# Substitutions in a minibinder against a Shewanella KfrA protein

The target is a KfrA N-terminal DNA-binding domain-containing protein from Shewanella.

Target sequence: MSQIEQVIAAAKSIAIKGHTPTIALIKSRVGKLPMPAIVQGLQQFKAIPQSEWKNIADVNLDAENADNTPQPTIEELLSNQKTMQQHIQALTDRVTELEKLLTPKAK

Starting binder sequence: SPMLPIMATFVEMVIEEGLPDSYIREFAWEMVGMGEDPRVYSREIYNGITDPVLKRKAARVLRKLEKAYDRALADYRAGRGPAAANNHN

The two are predicted to dock like this:
């Protein structure tokens, strides 16, 4: 189950009990998820009409791997790819700087 | 940009929930990881708020996010990762 789907399910579980789904309440249930994913999932939940909340899958938020249905929007996939490329670039720069400090080796 | 509505919503939620600054710092670290400078979006978010009370509160949150981004970016360039920083804020 995707991060966004986990957030939407948590928001639904809060809302059906009569509470307002907030970042703090959602984070208490899915605290390992990144803050932008929590915000985005709550945005998407708010766009779902209340009449359709029964169609939202209930999930047990036990340590579920997202190995099954990673189908975010194409825009989310492109953003994730860009983020990973930037992280790789930043880590490469750090490794290069560290190698310079230790010794310039031709390996 | 997909970051604009996400950041705008985060700012509103910080105000509405009264979230502590630690949430702003965590969001800033995620923006560093995405390569997204919050200053790119701050003016449009600020200008999009019509209620003057919310507008003043949003300005404060935006300034805090920008400062948190600068600190997170400096830490990132110095080799401190977000996981280590979360425990040592």
């Amino acid at each position: 189950m995707s991060q966004i789907e986990q957030v939407i399910a948590a928001a639904k579980s809060i809302a059906i009990k009569g509470h307002t789904p907030t970042i703090a309440l959602i984070k208490s249930r899915v605290g390992k998820l990144p803050m932008p994913a929590i915000v985005q999932g709550l945005q998407q939940f708010k766009a779902i009409p209340q009449s359709e909340w029964k169609n939202i899958a209930d999930v047990n938020l036990d340590a579920e791997n997202a190995d099954n249905t990673p189908q975010p929007t194409i825009e989310e996939l492109l953003s994730n790819q860009k983020t990973m490329q930037q992280h790789i670039q930043a880590l490469t720069d750090r490794v290069t700087e560290l190698e310079k400090l230790l010794t310039p080796k031709a390996k | 940009s997909p970051m604009l509505p996400i950041m705008a919503t985060f700012v509103e939620m910080v105000i509405e929930e009264g979230l502590p600054d630690s949430y702003i710092r965590e969001f800033a670290w995620e923006m560093v990881g995405m390569g997204e400078d919050p200053r790119v979006y701050s003016r449009e978010i600020y200008n999009g708020i019509t209620d003057p009370v919310l507008k003043r509160k949003a300005a404060r949150v935006l300034r805090k996010l920008e400062k948190a981004y600068d600190r997170a970016l400096a830490d990132y360039r110095a080799g401190r990762g977000p996981a280590a920083a979360n425990n040592h804020n």

However plausible they seem, the structures and binding effects described here are computed predictions, not measurements.

1. The first variant carries Y23→F in binder helix 2, where the tyrosine lies against target I23, K27 and M35. It scores level with the starting design, which remains the parent. Phenylalanine keeps these contacts and also meets target A24, suggesting that the ring does the packing and the hydroxyl adds little.

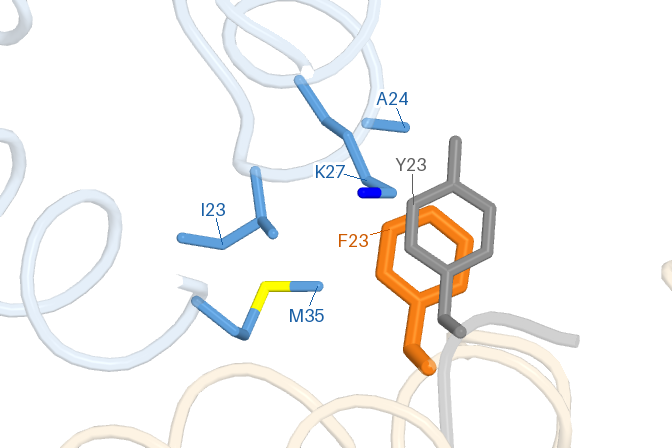
Y23→F, with the old side chain in gray, the new one in orange, and target I23, A24, K27 and M35 in blue. These views use one predicted model apiece and draw its polar contacts as dashes; only those that persist from model to model count as bonds in the text.

2. Farther along helix 2, E30→V replaces a glutamate that rests against target P34 and P36. The substitution is predicted to weaken binding and is dropped. The variant cannot be placed reliably on the target, so the cause is uncertain, although a short, β-branched side chain may suit this helical site poorly.

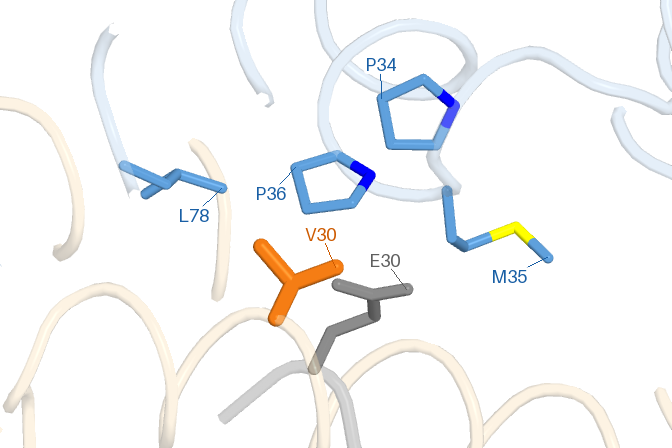
E30→V with target P34, M35, P36 and L78.

3. F27→N exchanges a binder ring that touches target M35 and P36 for a small polar amide. This variant is a far poorer predicted binder than the parent. No dependable model of the complex emerges, plausibly because asparagine cannot cover the nonpolar methionine and proline as phenylalanine does.

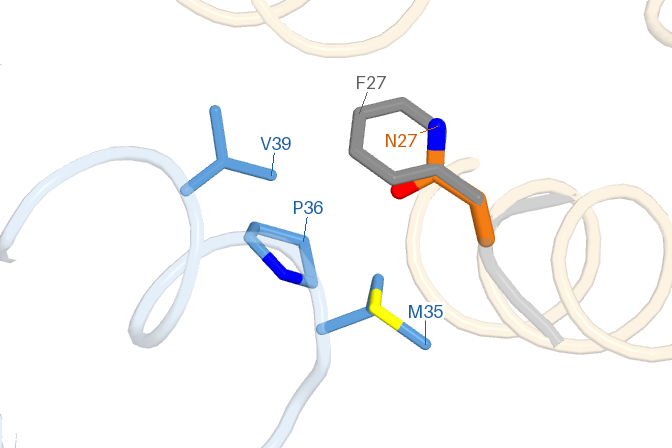
F27→N laid onto the parent's pose, with target M35, P36 and V39.

4. In binder helix 1, E17→N shortens and neutralizes a side chain that contacts target T22 and I23 and hydrogen-bonds to the backbone of I23 and A24. The variant scores below the parent. Asparagine makes no lasting contact, probably for lack of reach. The binder also shifts, separating its F10, L19 and M34 from target M35, I23 and P36, respectively.

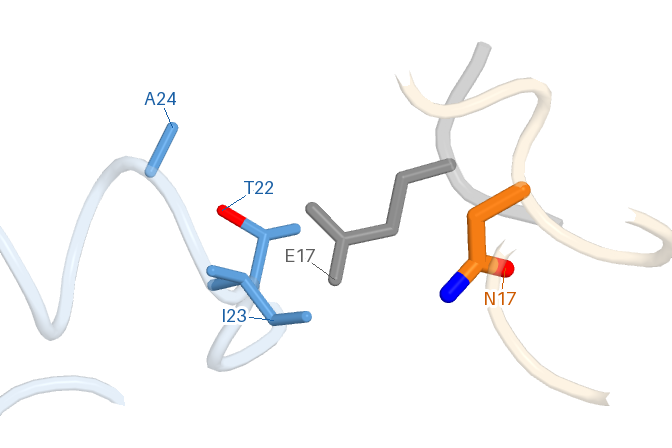
E17→N with target T22, I23 and A24.

5. M13→F places an aromatic ring in helix 1, where methionine touches target I23 and L42. The substitution is predicted to strengthen binding, and this variant becomes the parent. In an adjusted pose, F13 retains both neighbors and adds target V39. The broader, more rigid side chain probably fills this hydrophobic patch more completely.

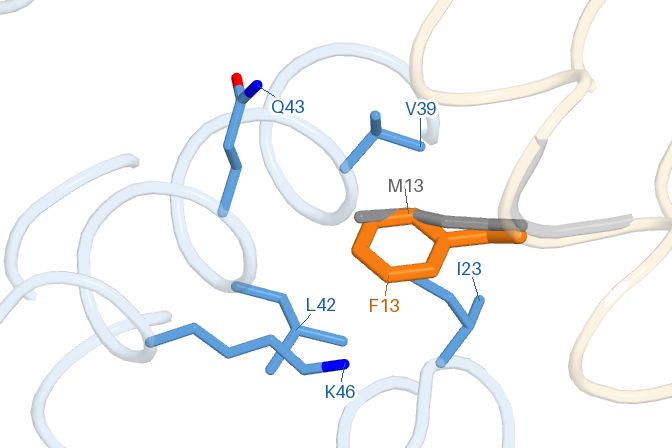
M13→F with the old binder laid onto the new pose, beside target I23, V39, L42, Q43 and K46.

6. Near the binder's N terminus, P2→W puts a bulky indole in place of a proline that only grazes target Q81 and Q85. The result is a poorer predicted binder, so proline stays. The pose changes and tryptophan finds no consistent partner on the target; the contacts do not explain the loss.

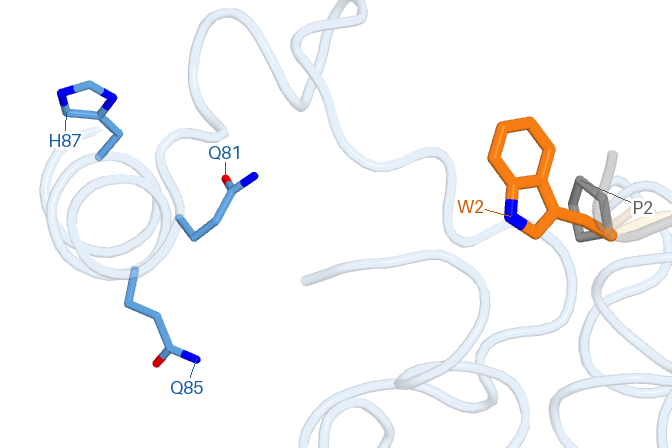
P2→W with target Q81, Q85 and H87.

7. P5→E introduces a negative charge early in helix 1, where proline has no persistent contact with the target. Predicted binding is essentially unchanged, and the parent stands. The binder moves, and E5 meets target Q43 and forms a hydrogen bond with it. That bond may do little more than replace those both groups would make with water.

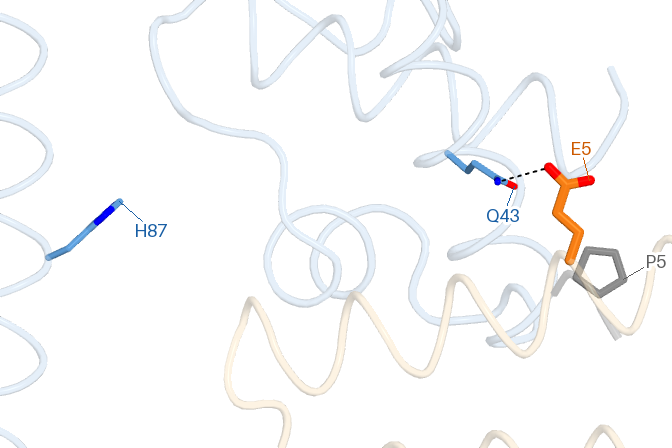
P5→E with target Q43 and H87.

8. P5→L replaces the same unengaged proline with a larger nonpolar side chain. The variant scores about even with the parent and is not kept. Leucine settles against target Q43, again with a change of pose. Since neither glutamate nor leucine helps, reaching Q43 from this position seems to be worth little.

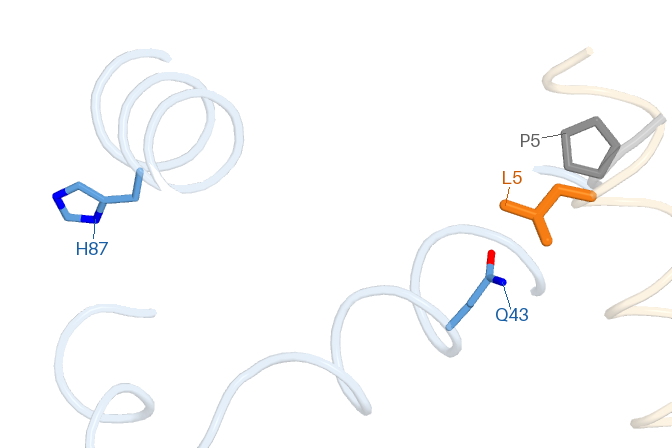
P5→L with target Q43 and H87.

9. E30→K reverses the charge of the binder residue beside target P34 and P36. It is predicted to weaken binding greatly, and the complex has no well-defined arrangement. Repulsion from target lysines might contribute, but it cannot be the whole account of this position, because neutral valine also loses ground.

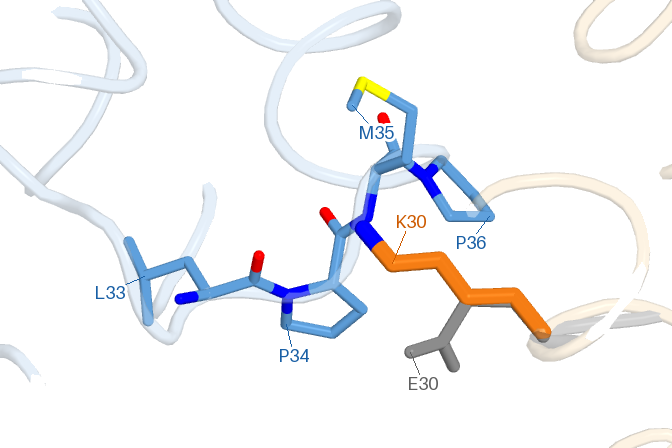
E30→K laid onto the parent's pose, with target L33, P34, M35 and P36.

10. E17→Q removes a charge while preserving side-chain length. In the current parent, the glutamate touches target T22 and I23 and hydrogen-bonds to the I23 backbone. The variant scores above the parent and replaces it, carrying both F13 and Q17 forward. The pose adjusts, with glutamine keeping the T22 contact and the backbone bond but no longer packing against I23. It probably supplies the reach that asparagine lacks, while costing less than glutamate to withdraw from water.

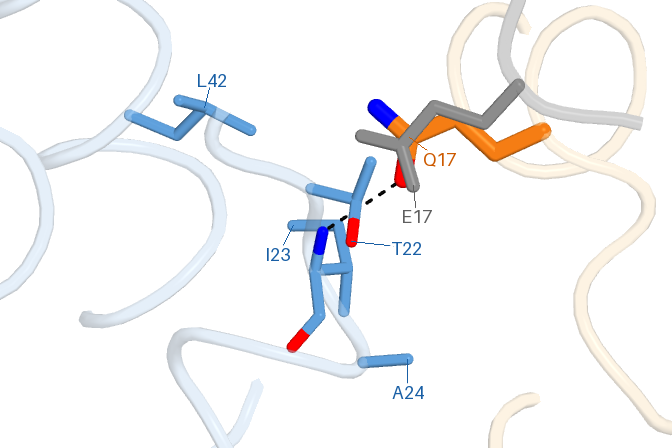
E17→Q with target T22, I23, A24 and L42.

11. With E30→I, a hydrophobic side chain larger than valine replaces the glutamate lying against target P34 and P36. This variant scores far below the parent. Its position on the target is unresolved, but the result suggests that branched nonpolar groups cannot stand in for glutamate here, even next to nonpolar prolines.

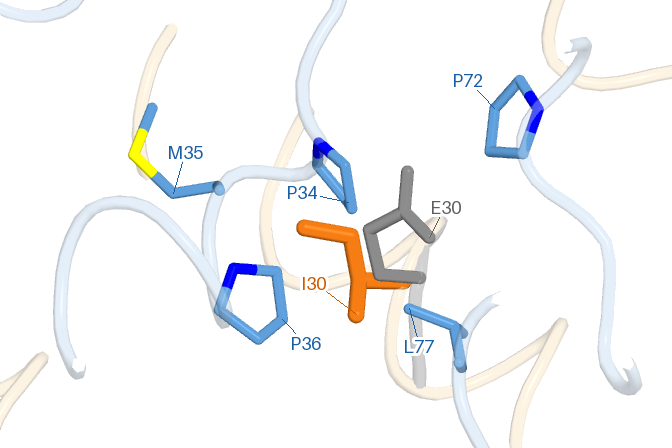
E30→I laid onto the parent's pose, with target P34, M35, P36, P72 and L77.

12. P2→Q puts a polar amide near the start of the binder, where proline now makes no regular contact with the target. The variant is neither a better nor a poorer predicted binder, and it is set aside. Although the pose shifts, glutamine also stays unengaged, consistent with a position outside the working interface.

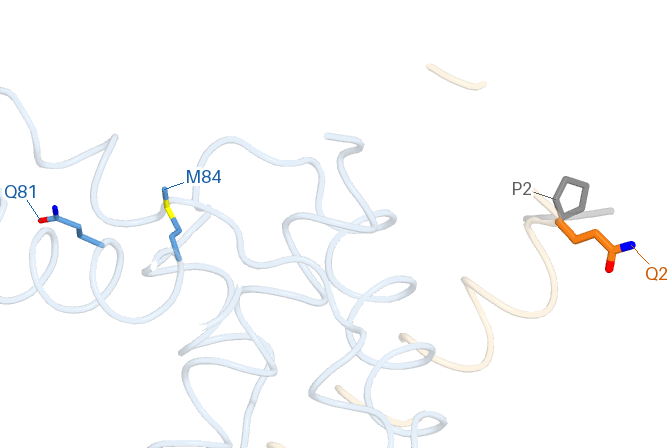
P2→Q with target Q81 and M84.

13. In helix 2, E26→R replaces a glutamate that forms a salt bridge with target K27 and leans on target M35. The variant is a much poorer predicted binder. In the altered pose, arginine touches both residues and hydrogen-bonds to the backbone of target G31, but its positive charge sits close to that of K27. Trading attraction for repulsion probably outweighs the new bond.

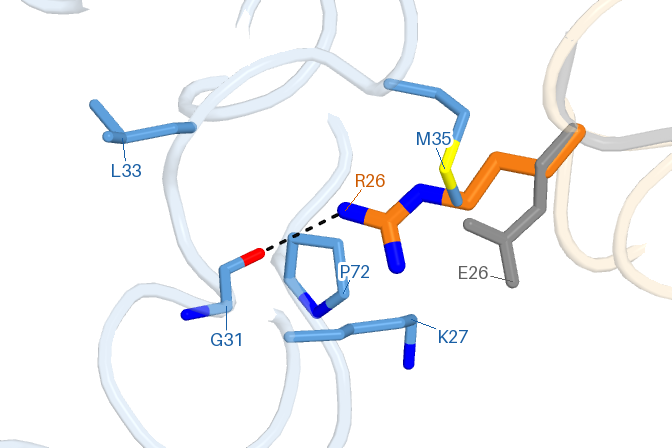
E26→R with the old binder laid onto the new pose, beside target K27, G31, L33, M35 and P72.

14. E30→R brings a long, positively charged side chain to the site where glutamate meets target P34 and P36. The variant falls far below the parent in score and yields no trustworthy bound structure. With both basic and nonpolar replacements faring badly, the carboxylate itself may matter, though the proline contacts do not reveal why.

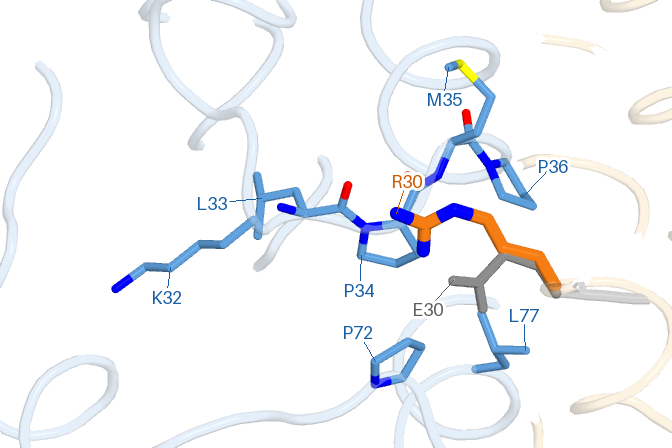
E30→R laid onto the parent's pose, with target K32, L33, P34, M35, P36, P72 and L77.

15. Q17→V removes the binder amide that touches target T22 and bonds to the backbone of target I23. The substitution is predicted to weaken binding severely. No reliable placement is found, but valine is short and its side chain cannot hydrogen-bond. Together with the asparagine result, this suggests that the position needs both length and a polar tip.

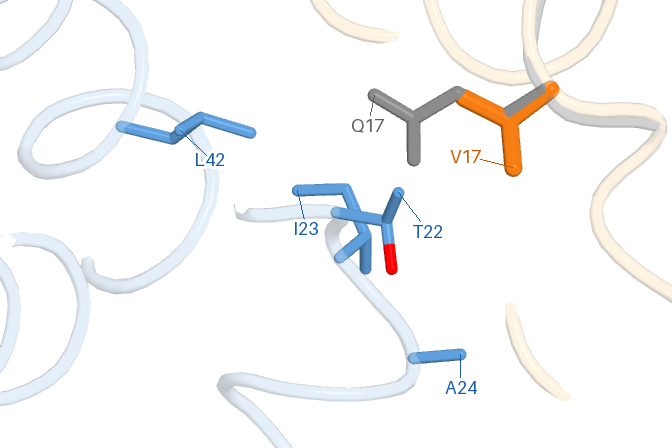
Q17→V laid onto the parent's pose, with target T22, I23, A24 and L42.

16. E26→I substitutes a nonpolar side chain for the glutamate that pairs with target K27 and contacts target M35. The variant scores far below the parent, and its binding geometry is uncertain. Unlike arginine, isoleucine adds no positive charge, so loss of the salt bridge is the likely cause common to both results.

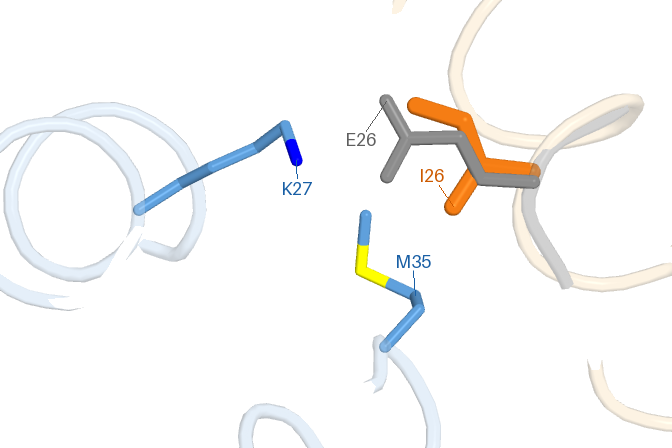
E26→I laid onto the parent's pose, with target K27 and M35.

17. In helix 1, T9→I replaces a threonine that sits against target V39 and Q43 and hydrogen-bonds to Q43. Predicted binding stays about the same, so threonine is retained. Isoleucine touches the same residues without the hydrogen bond. Either that bond contributes little or the extra nonpolar surface makes up for it.

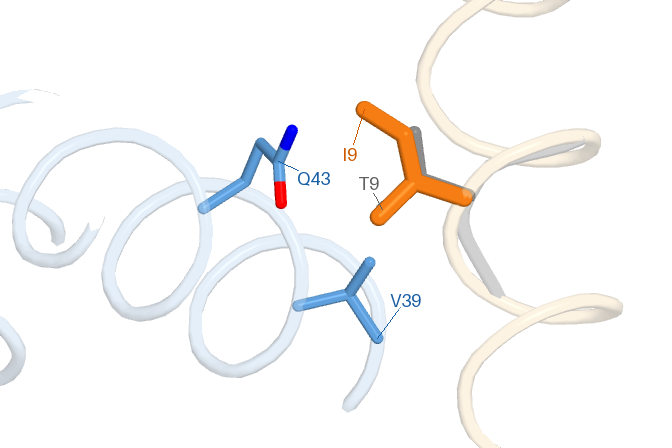
T9→I with target V39 and Q43.

The best design is variant 10, which combines M13→F and E17→Q and is a far better predicted binder than the starting design.

Final binder sequence: SPMLPIMATFVEFVIEQGLPDSYIREFAWEMVGMGEDPRVYSREIYNGITDPVLKRKAARVLRKLEKAYDRALADYRAGRGPAAANNHN

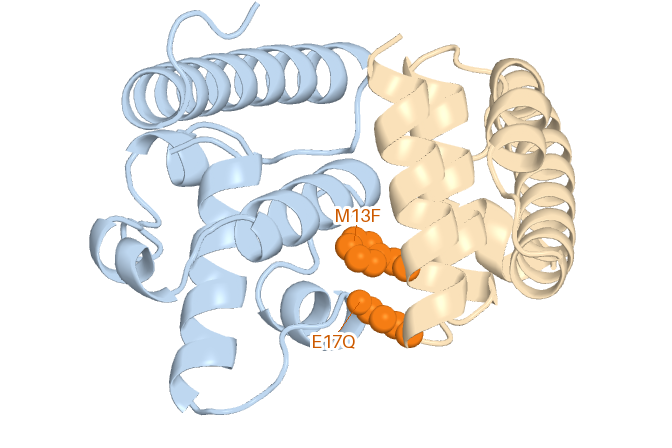
The whole final complex, with the target in pale blue, the binder in pale orange, and the substituted side chains F13 and Q17 as orange spheres.

The predictions favor a binder that covers the target's nonpolar I23, M35, P36, V39 and L42 with hydrophobic side chains from two helices. Phenylalanine is preferred to methionine at binder position 13 and strongly preferred to asparagine at 27, while either tyrosine or phenylalanine serves at 23. Binder I6, F10 and L19 complete this surface in the model, although no variant tests them.

Around that surface, the predictions favor particular polar residues on the binder: glutamine at 17 to reach the backbone of target I23, glutamate at 26 to pair with target K27, and glutamate at 30 beside target P34 and P36. They disfavor shorter side chains at 17, basic or β-branched nonpolar residues at 26 and 30, and tryptophan at 2. Binder position 9 accepts threonine or isoleucine, and added contact between position 5 and target Q43 brings no predicted gain.